Engineer: The target is a metallopeptidase family protein from the Terrabacteria group, and the binder is a nanobody.

Target sequence: MIRISRERFERLVWEAVDELPEAIRSRISNLEIEVKAYPSEDDLEYAGVEDPLDLYGLYRGIPLTERTTHYDLVTPDLITIYQRAHEMDCNSLEELREEVRRTVRHEIAHHFGIGDDRLDELGAY

Starting nanobody: EVQLVESGGGLVQPGRSLTLSCAASGFTYDYGYSGWYRQAPGKQRELVAAIIDDKTKDIDSVRGRFTISRDNAKNSIYLQMNSLRPEDTALYYCARRAYGEGPGIIKLYWGQGTQVTVSS

This is the structural model for those sequences.
């Protein structure tokens, strides 16, 4: 287990977003990304999770491939990254960075409405 | 449906070895996070060893004694436990973090656990 400040963890999350190719980052639309130490009770209920340390990431929203012409009138999509679950599984900052990167990329794939493999293909541009 | 089934637990004497197995079904094992966790009575569940893609890790208290491995053909992971000590007594779980084509929820899936008791 490793523990870092909320601020350092948030930097790992934003570094993971910044590492995305420009072609991918420029297509992100109406999306918010937040960090929480633990899931709220509402988060746990939504995800069907009993132990707060079992939940690593959560996507809420309508993927880009499923949006209608009136989508811009709705609340942004939300990705939530849970700090303590990641820290429990990691023994170094380097491991933590890699695991946060995996979580962020997976949740971004849901924003695009595609699988992880296809997101990687788009990243080759 | 994701299912994980542990086996290989039991009662052993201090200094002996034991191999735990975890067979998975309901997904095709490939790269991703899988691990062995343990929980002793009155303690928090703790990671013991993990395999992430091609890399392995363990915790300091078991360093050099426990080895995780993976057999993709059998869709299984293993924990080789050597030089067992009474403090290794715990319920051992395998777990998999779901990455991939899920609904945007990343969580651990757990087996039922297999008891390891180290006692003279």
């Amino acid at each position: 287990m490793i523990r870092i400040s909320r601020e350092r963890f948030e930097r790992l999350v934003w570094e993971a977003v910044d590492e995305l190719p420009e072609a991918i980052r420029s297509r992100i639309s109406n999306l918010e990304i937040e960090v929480k130490a633990y899931p709220s009770e509402d988060d746990l209920e939504y995800a069907g999770v009993e132990d707060p340390l079992d939940l690593y990431g959560l996507y809420r929203g309508i993927p880009l491939t499923e949006r209608t012409t009136h989508y811009d009138l709705v609340t942004p999509d939300l990705i939530t990254i849970y700090q303590r679950a990641h820290e429990m599984d990691c023994n170094s900052l380097e491991e933590l960075r890699e695991e946060v990167r995996r979580t962020v990329r997976h949740e971004i794939a849901h924003h695009f409405g595609i699988g992880d493999d296809r997101l990687d293909e788009l990243g080759a541009y | 449906e994701v299912q994980l089934v542990e086996s290989g637990g039991g009662l052993v004497q201090p200094g002996r070895s034991l191999t735990l197995s975890c067979a998975a079904s309901g997904f095709t094992y490939d790269y991703g996070y899988s691990g062995w966790y343990r929980q002793a009575p009155g303690k928090q569940r703790e990671l013991v060893a993990a395999i992430i893609d091609d890399k392995t890790k363990d915790i300091d208290s078991v360093r050099g004694r426990f080895t995780i491995s993976r057999d993709n053909a059998k869709n299984s992971i293993y924990l080789q436990m050597n030089s067992l000590r009474p403090e290794d007594t715990a319920l051992y779980y395998c777990a998999r973090r779901a990455y991939g084509e899920g609904p945007g929820i990343i969580k651990l899936y757990w087996g039922q656990g297999t008891q390891v008791t180290v006692s003279s």

What is the site like?

Analyst: It includes a target strand, Tyr56 to Tyr59, with nearby loops and helices rich in acidic residues. Numbering is sequential along each chain, with no antibody scheme. All structures and outcomes here are computed predictions, untested by experiment.

Engineer: Each mutant is compared with the best design so far, the parent sequence. What comes of Asp53Gln and Ile59Asn in CDR2, with Glu101Ser and Ile105Glu in CDR3?

Analyst: The predicted effect is negative. Neither this mutant nor the starting nanobody is placed reliably on the target, so contacts cannot explain it.

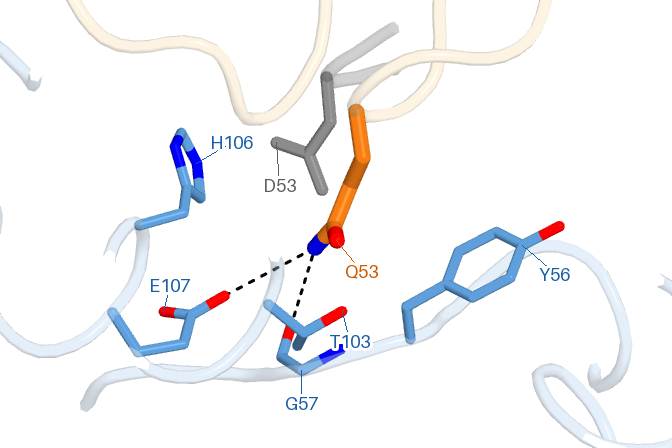
Asp53Gln, with the parent overlaid on the mutant's pose, shows the old side chain in gray, the new in orange, and target Tyr56, Thr103 and His106 in blue. Only one of the repeated predictions is pictured each time, with dashes for its possible hydrogen bonds; the text counts only contacts that most of the models share.

Engineer: And Ile105Ala with Lys107Arg, in CDR3?

Analyst: This mutant is predicted to bind better and becomes the parent sequence. A credible pose appears, with binder Arg107 hydrogen-bonding to the backbone of target Gly48 and resting against Val49. Binder Ala105 grazes target Ala47, Leu55, Gly57 and Leu58. Alanine may make room while arginine anchors the loop, but their contributions cannot be separated.

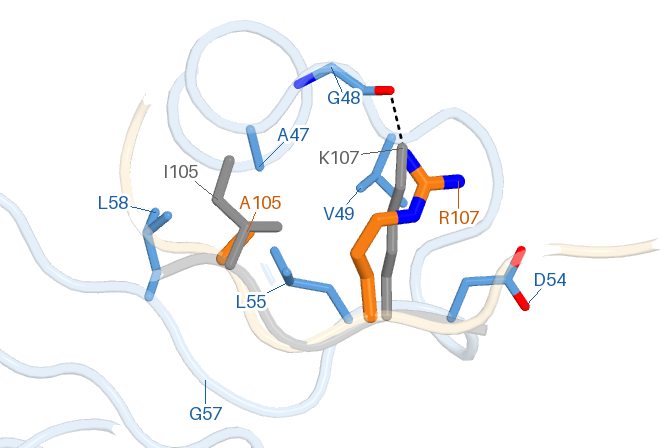
Lys107Arg and Ile105Ala are shown with target Ala47, Gly48, Val49 and Leu55.

Engineer: What about Ile52Leu and Asp58Asn in CDR2, plus Arg97Leu and Gly104Pro in CDR3?

Analyst: The predicted effect is strongly negative, and the pose becomes uncertain. In the parent, Arg97 forms salt bridges with target Asp89 and Glu99, while binder Gly104 pairs backbones with target Tyr59. Proline restricts the backbone and lacks an amide hydrogen, so it may disrupt that pairing.

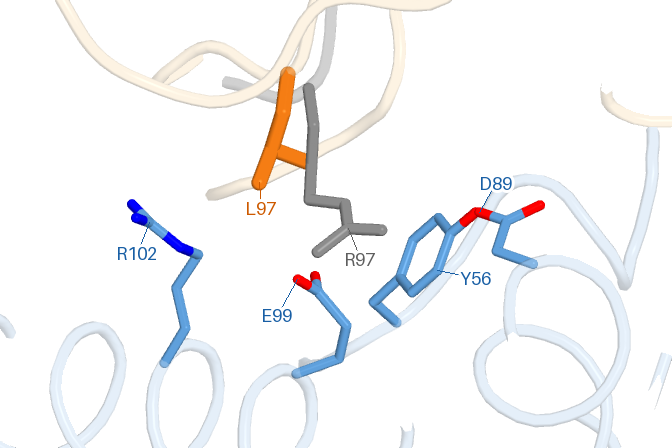
Arg97Leu is overlaid on the parent's pose beside target Tyr56, Asp89 and Glu99.

Engineer: How does Ile52Leu fare with Pro103Asn, Ile106Tyr and Leu108Arg in CDR3?

Analyst: The mutant is predicted to bind far better, and all these swaps enter the parent sequence. Binder Arg108 keeps leucine's backbone bond to target Asp54, adding salt bridges to Asp54 and Asp89 and hydrogen bonds to Tyr56 and the Leu53 backbone. A positive charge plausibly suits this acidic patch, although binder Arg45 loses its salt bridges to target Asp51 and Asp54.

Binder Tyr106, like isoleucine before it, pairs with the backbone of target Tyr56 and Gly57. Binder Asn103 trades proline's packing on target Tyr46 for a hydrogen bond to the Ala47 backbone, and binder Leu52 settles against target Arg102. No swap can take sole credit.

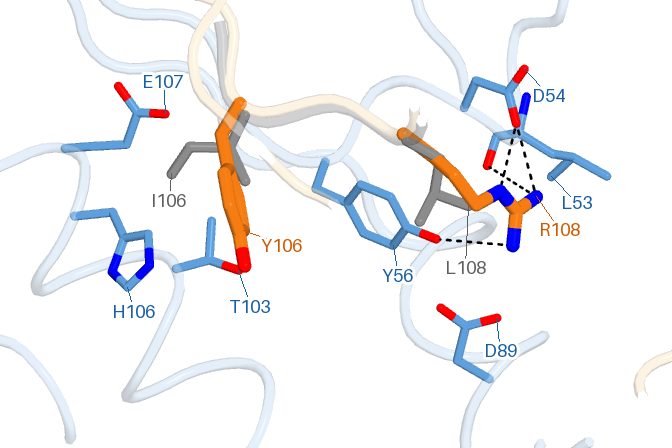
Ile106Tyr and Leu108Arg appear with target Asp54, Tyr56, Asp89 and His106.

Engineer: What do Lys57Asp, in CDR2, and Tyr106Phe do?

Analyst: Their predicted effect is negative. Binder Lys57 forms a salt bridge with target Glu95 and a hydrogen bond to the Asp89 backbone. Aspartate instead puts a like charge near Glu95, probably repelling it. Binder Phe106 keeps the backbone pairing but stops packing against target Tyr56, and binder Trp110 no longer packs against target Asp54.

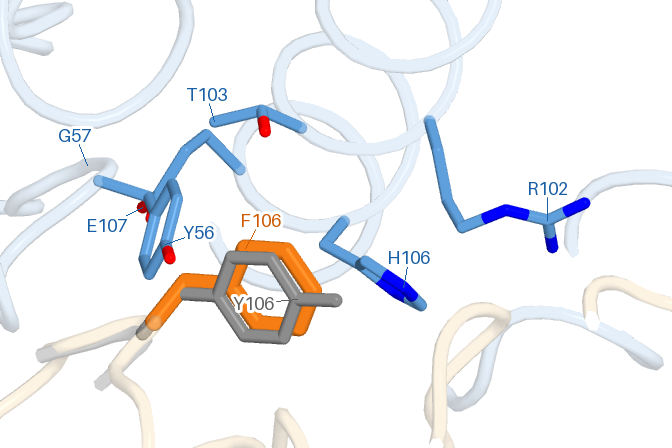
Tyr106Phe is shown among target Tyr56, Gly57, Thr103 and His106.

Engineer: Suppose Lys57Asp comes with Gly104Tyr?

Analyst: That mutant is also predicted to bind worse. Binder Tyr104 retains the backbone bond to target Tyr59 and adds packing against Tyr59 and His110, but binder Asp57 again faces target Glu95. The shared charge reversal is a reasonable suspect.

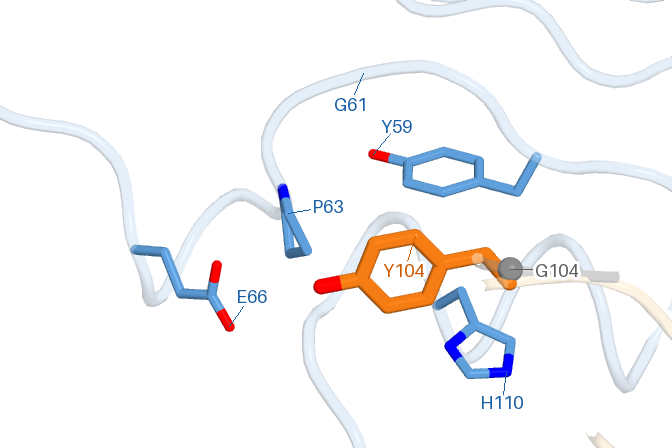
Gly104Tyr appears beside target Tyr59 and His110.

Engineer: And Leu52Ile, Lys57Asn, Gly104Asp and Tyr106Leu together?

Analyst: The predicted effect is negative. Binder Asn57 loses lysine's bonds to target Asp89 and Glu95, and binder Leu106 loses the ring's packing against target Gly57 and His106. Binder Ile52 shifts from target Arg102 to Glu99. New packing by binder Asp104 against target Tyr59 and His111 apparently does not compensate.

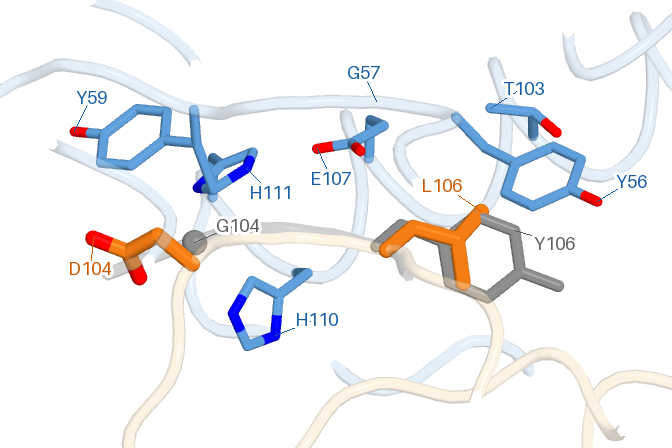
Tyr106Leu and Gly104Asp are drawn with target Tyr56, Tyr59, Thr103 and His111.

Engineer: What happens with Asp53Gln and Arg107Met?

Analyst: The nanobody is predicted to bind far worse, with no dependable pose. In the parent, Asp53 forms a salt bridge with target Arg102, and binder Arg107 bonds to the backbone of target Gly48. Glutamine lacks the charge and methionine's side chain cannot donate a hydrogen bond, so either loss could matter.

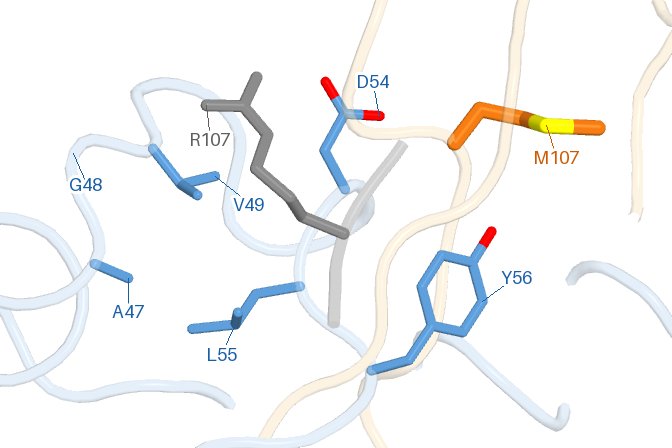
Arg107Met is overlaid on the parent's pose near target Gly48, Val49 and Leu55.

Engineer: How about Tyr31Leu in CDR1 and Tyr99Phe in CDR3?

Analyst: The predicted effect is roughly neutral, so the parent sequence stays. Binder Leu31 gives up packing against target His106 and Asp116. Binder Phe99 loses hydrogen bonds to the backbone of target His106 and Glu107, but packs against both and His110, while binder Tyr106 gains a backbone bond to that glutamate. The ring at binder position 99 may matter more than its hydroxyl.

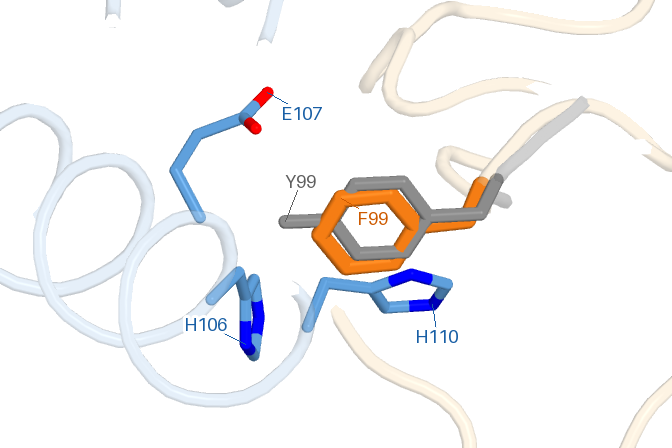
Tyr99Phe is shown with target His106, Glu107 and His110.

Engineer: Take Tyr29Phe and Tyr31Asp in CDR1, with Arg97Leu and Asn103Leu.

Analyst: This combination is predicted to bind worse. Binder Leu97 still lies against target Tyr56 but cannot form salt bridges to Asp89 and Glu99. Binder Leu103 loses the bond to target Ala47, and binder Asp31 loses tyrosine's packing, only brushing target Arg102. Binder position 29 makes no lasting contact either way.

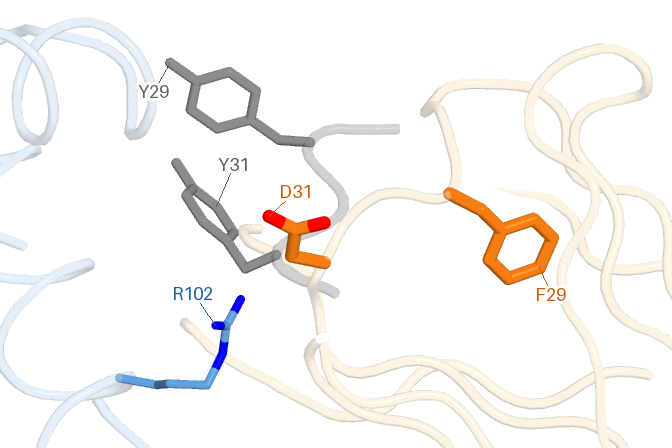
Tyr31Asp and Tyr29Phe appear with target Arg102, the parent overlaid on the mutant's pose.

Engineer: What of Tyr31Asp, Arg97Glu, Asn103Leu and Tyr106Phe?

Analyst: It is predicted to bind about as well as the parent sequence, which is kept. Binder Glu97 loses arginine's salt bridges and sits near target Glu99, but finds an opposite charge in target Arg102. Binder Tyr33 also gains contact with that arginine, and binder Gln44 with target Met1. These gains may offset the contacts lost at binder positions 31, 52, 57 and 103.

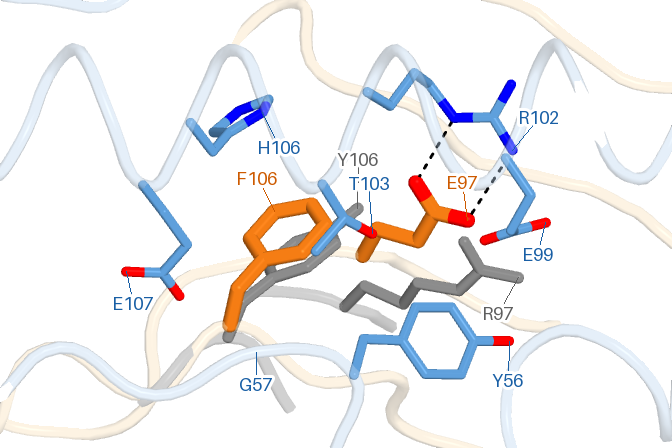
Tyr106Phe and Arg97Glu are drawn with target Tyr56, Glu99, Arg102 and His106.

Engineer: And Asp53Ser with Arg97Thr?

Analyst: Here the predicted effect is negative. Binder Ser53 holds target Arg102 by a hydrogen bond in place of a salt bridge. Binder Thr97 touches target Tyr56 but loses Asp89 and Glu99. Small neutral side chains seem poor substitutes for these charges.

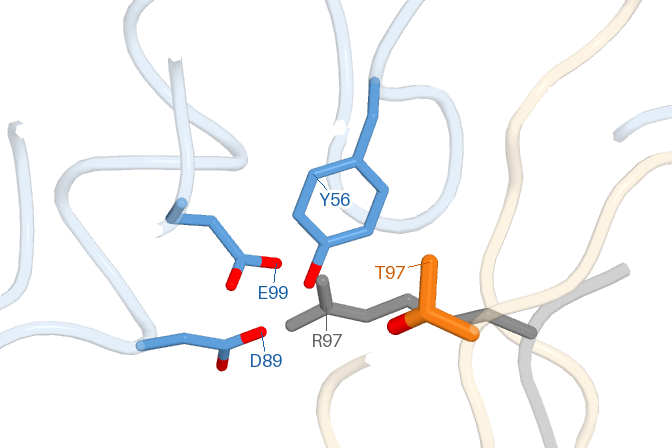
Arg97Thr appears beside target Tyr56, Asp89 and Glu99.

Engineer: What if Asp53Ser is paired with Tyr99Ile?

Analyst: The pair is predicted to bind worse. Binder Ser53 now has no stable partner. Binder Ile99 packs against target His106 but loses His110 and tyrosine's hydrogen bonds, perhaps because it is shorter and lacks a hydroxyl. Binder Lys57 also loses its bonds to the target.

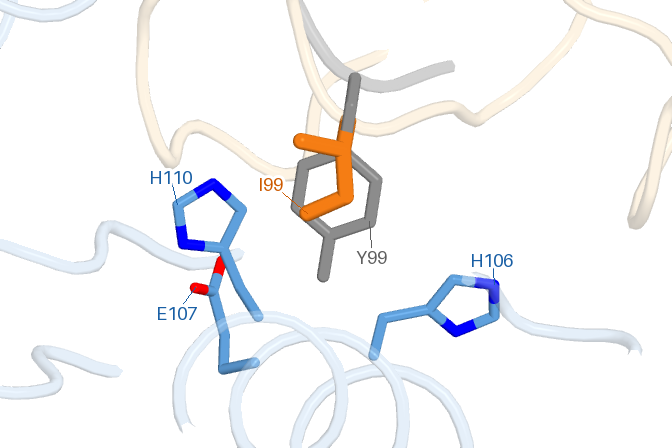
Tyr99Ile is shown near target His106, Glu107 and His110.

Engineer: How do Tyr99Asn, Asn103Ser, Arg107Gly and Arg108Tyr fare?

Analyst: Their predicted effect is strongly negative, and no reliable placement remains. The swaps remove the ring lying against target His106 and His110, along with the arginines that hold target Gly48, Asp54 and Asp89. CDR3 probably loses too many anchors at once.

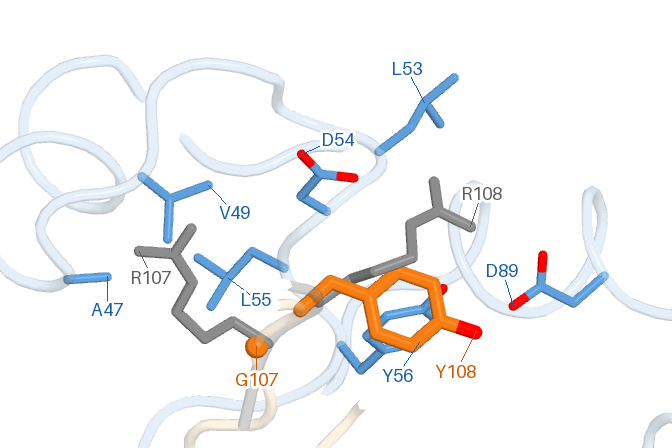
Arg108Tyr and Arg107Gly are overlaid on the parent's pose by target Val49, Asp54 and Asp89.

Engineer: And Tyr31Asp, Arg97Leu, Asn103Leu and Arg107Gly?

Analyst: This mutant is predicted to bind far worse, and its pose is unresolved. The earlier mutant with Tyr29Phe shares the other swaps, keeps binder Arg107, and holds a pose with a smaller setback. That points to Arg107Gly, which leaves no side chain to reach target Gly48, Val49 and Leu55.

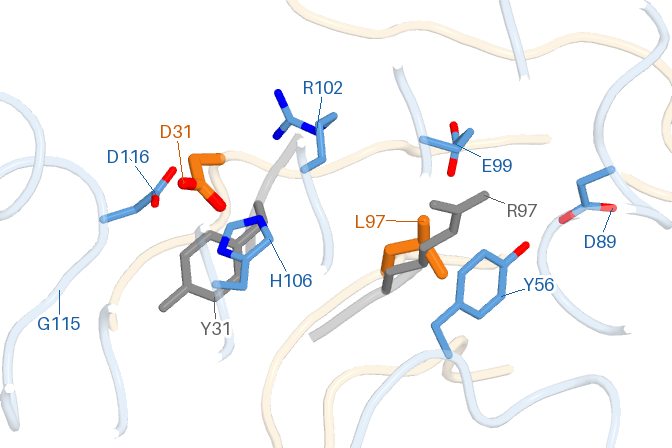
Tyr31Asp and Arg97Leu are drawn with target Asp89, Glu99, His106 and Asp116.

Engineer: What about Tyr31Asp, Arg97Glu, Tyr106Phe and Arg107Ile?

Analyst: The predicted effect is large and negative. Binder Ile107 packs against target Val49 and Asp54 but loses the Gly48 hydrogen bond. Binder Glu97 again pairs with target Arg102, and binder Lys57 loses its bonds. The roughly neutral Arg97Glu mutant differs only in having Leu103 and Arg107, which suggests that hydrophobic packing cannot replace this arginine.

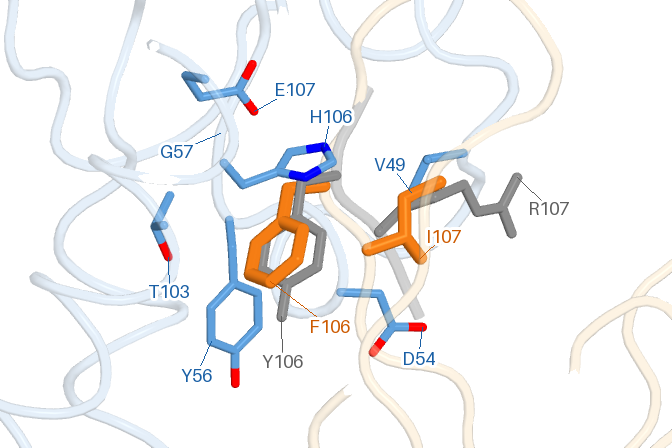
Tyr106Phe and Arg107Ile appear with target Val49, Asp54, Gly57 and His106.

Engineer: Which design is best overall?

Analyst: The one carrying Ile52Leu, Pro103Asn, Ile105Ala, Ile106Tyr, Lys107Arg and Leu108Arg. It is predicted to bind far better than the start, with moderate confidence in the interface.

Final nanobody: EVQLVESGGGLVQPGRSLTLSCAASGFTYDYGYSGWYRQAPGKQRELVAAILDDKTKDIDSVRGRFTISRDNAKNSIYLQMNSLRPEDTALYYCARRAYGEGNGAYRRYWGQGTQVTVSS

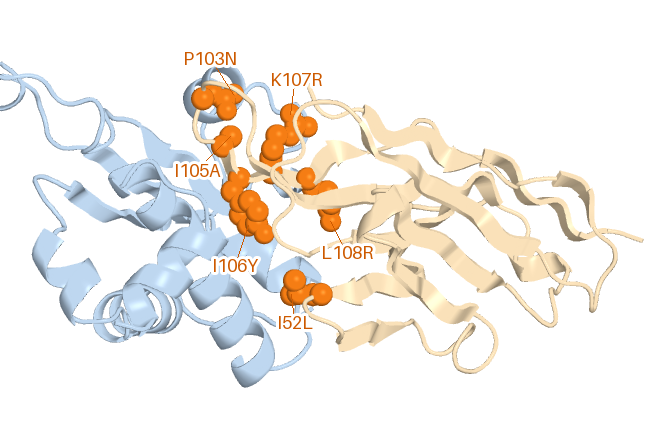
The whole complex shows the target in pale blue and the binder in pale orange, with side chains that differ from the start as orange spheres.

Engineer: So what does this target want from a binder?

Analyst: The predictions favor a CDR3 whose backbone, at positions 104, 106 and 108, pairs with target Tyr59, Gly57, Tyr56 and Asp54. Side-chain preferences are inferences, since the swaps come in groups. The best supported is binder Arg107 at the target's Gly48 loop, accompanied by binder Arg108 at target Asp54 and Asp89. Small residues are favored at binder positions 104 and 105, and aromatic rings at 99 and 106 against the helix bearing target His106. In CDR2, Asp53 complements target Arg102, and binder Lys57 complements target Glu95.

The predictions argue against replacing binder Arg107, neutralizing binder Asp53, or placing an acid at binder position 57 or proline at 104. Binder position 97 seems to prefer a charge with a partner: glutamate is tolerated in one combination, whereas every mutant with a neutral residue there is predicted to bind worse.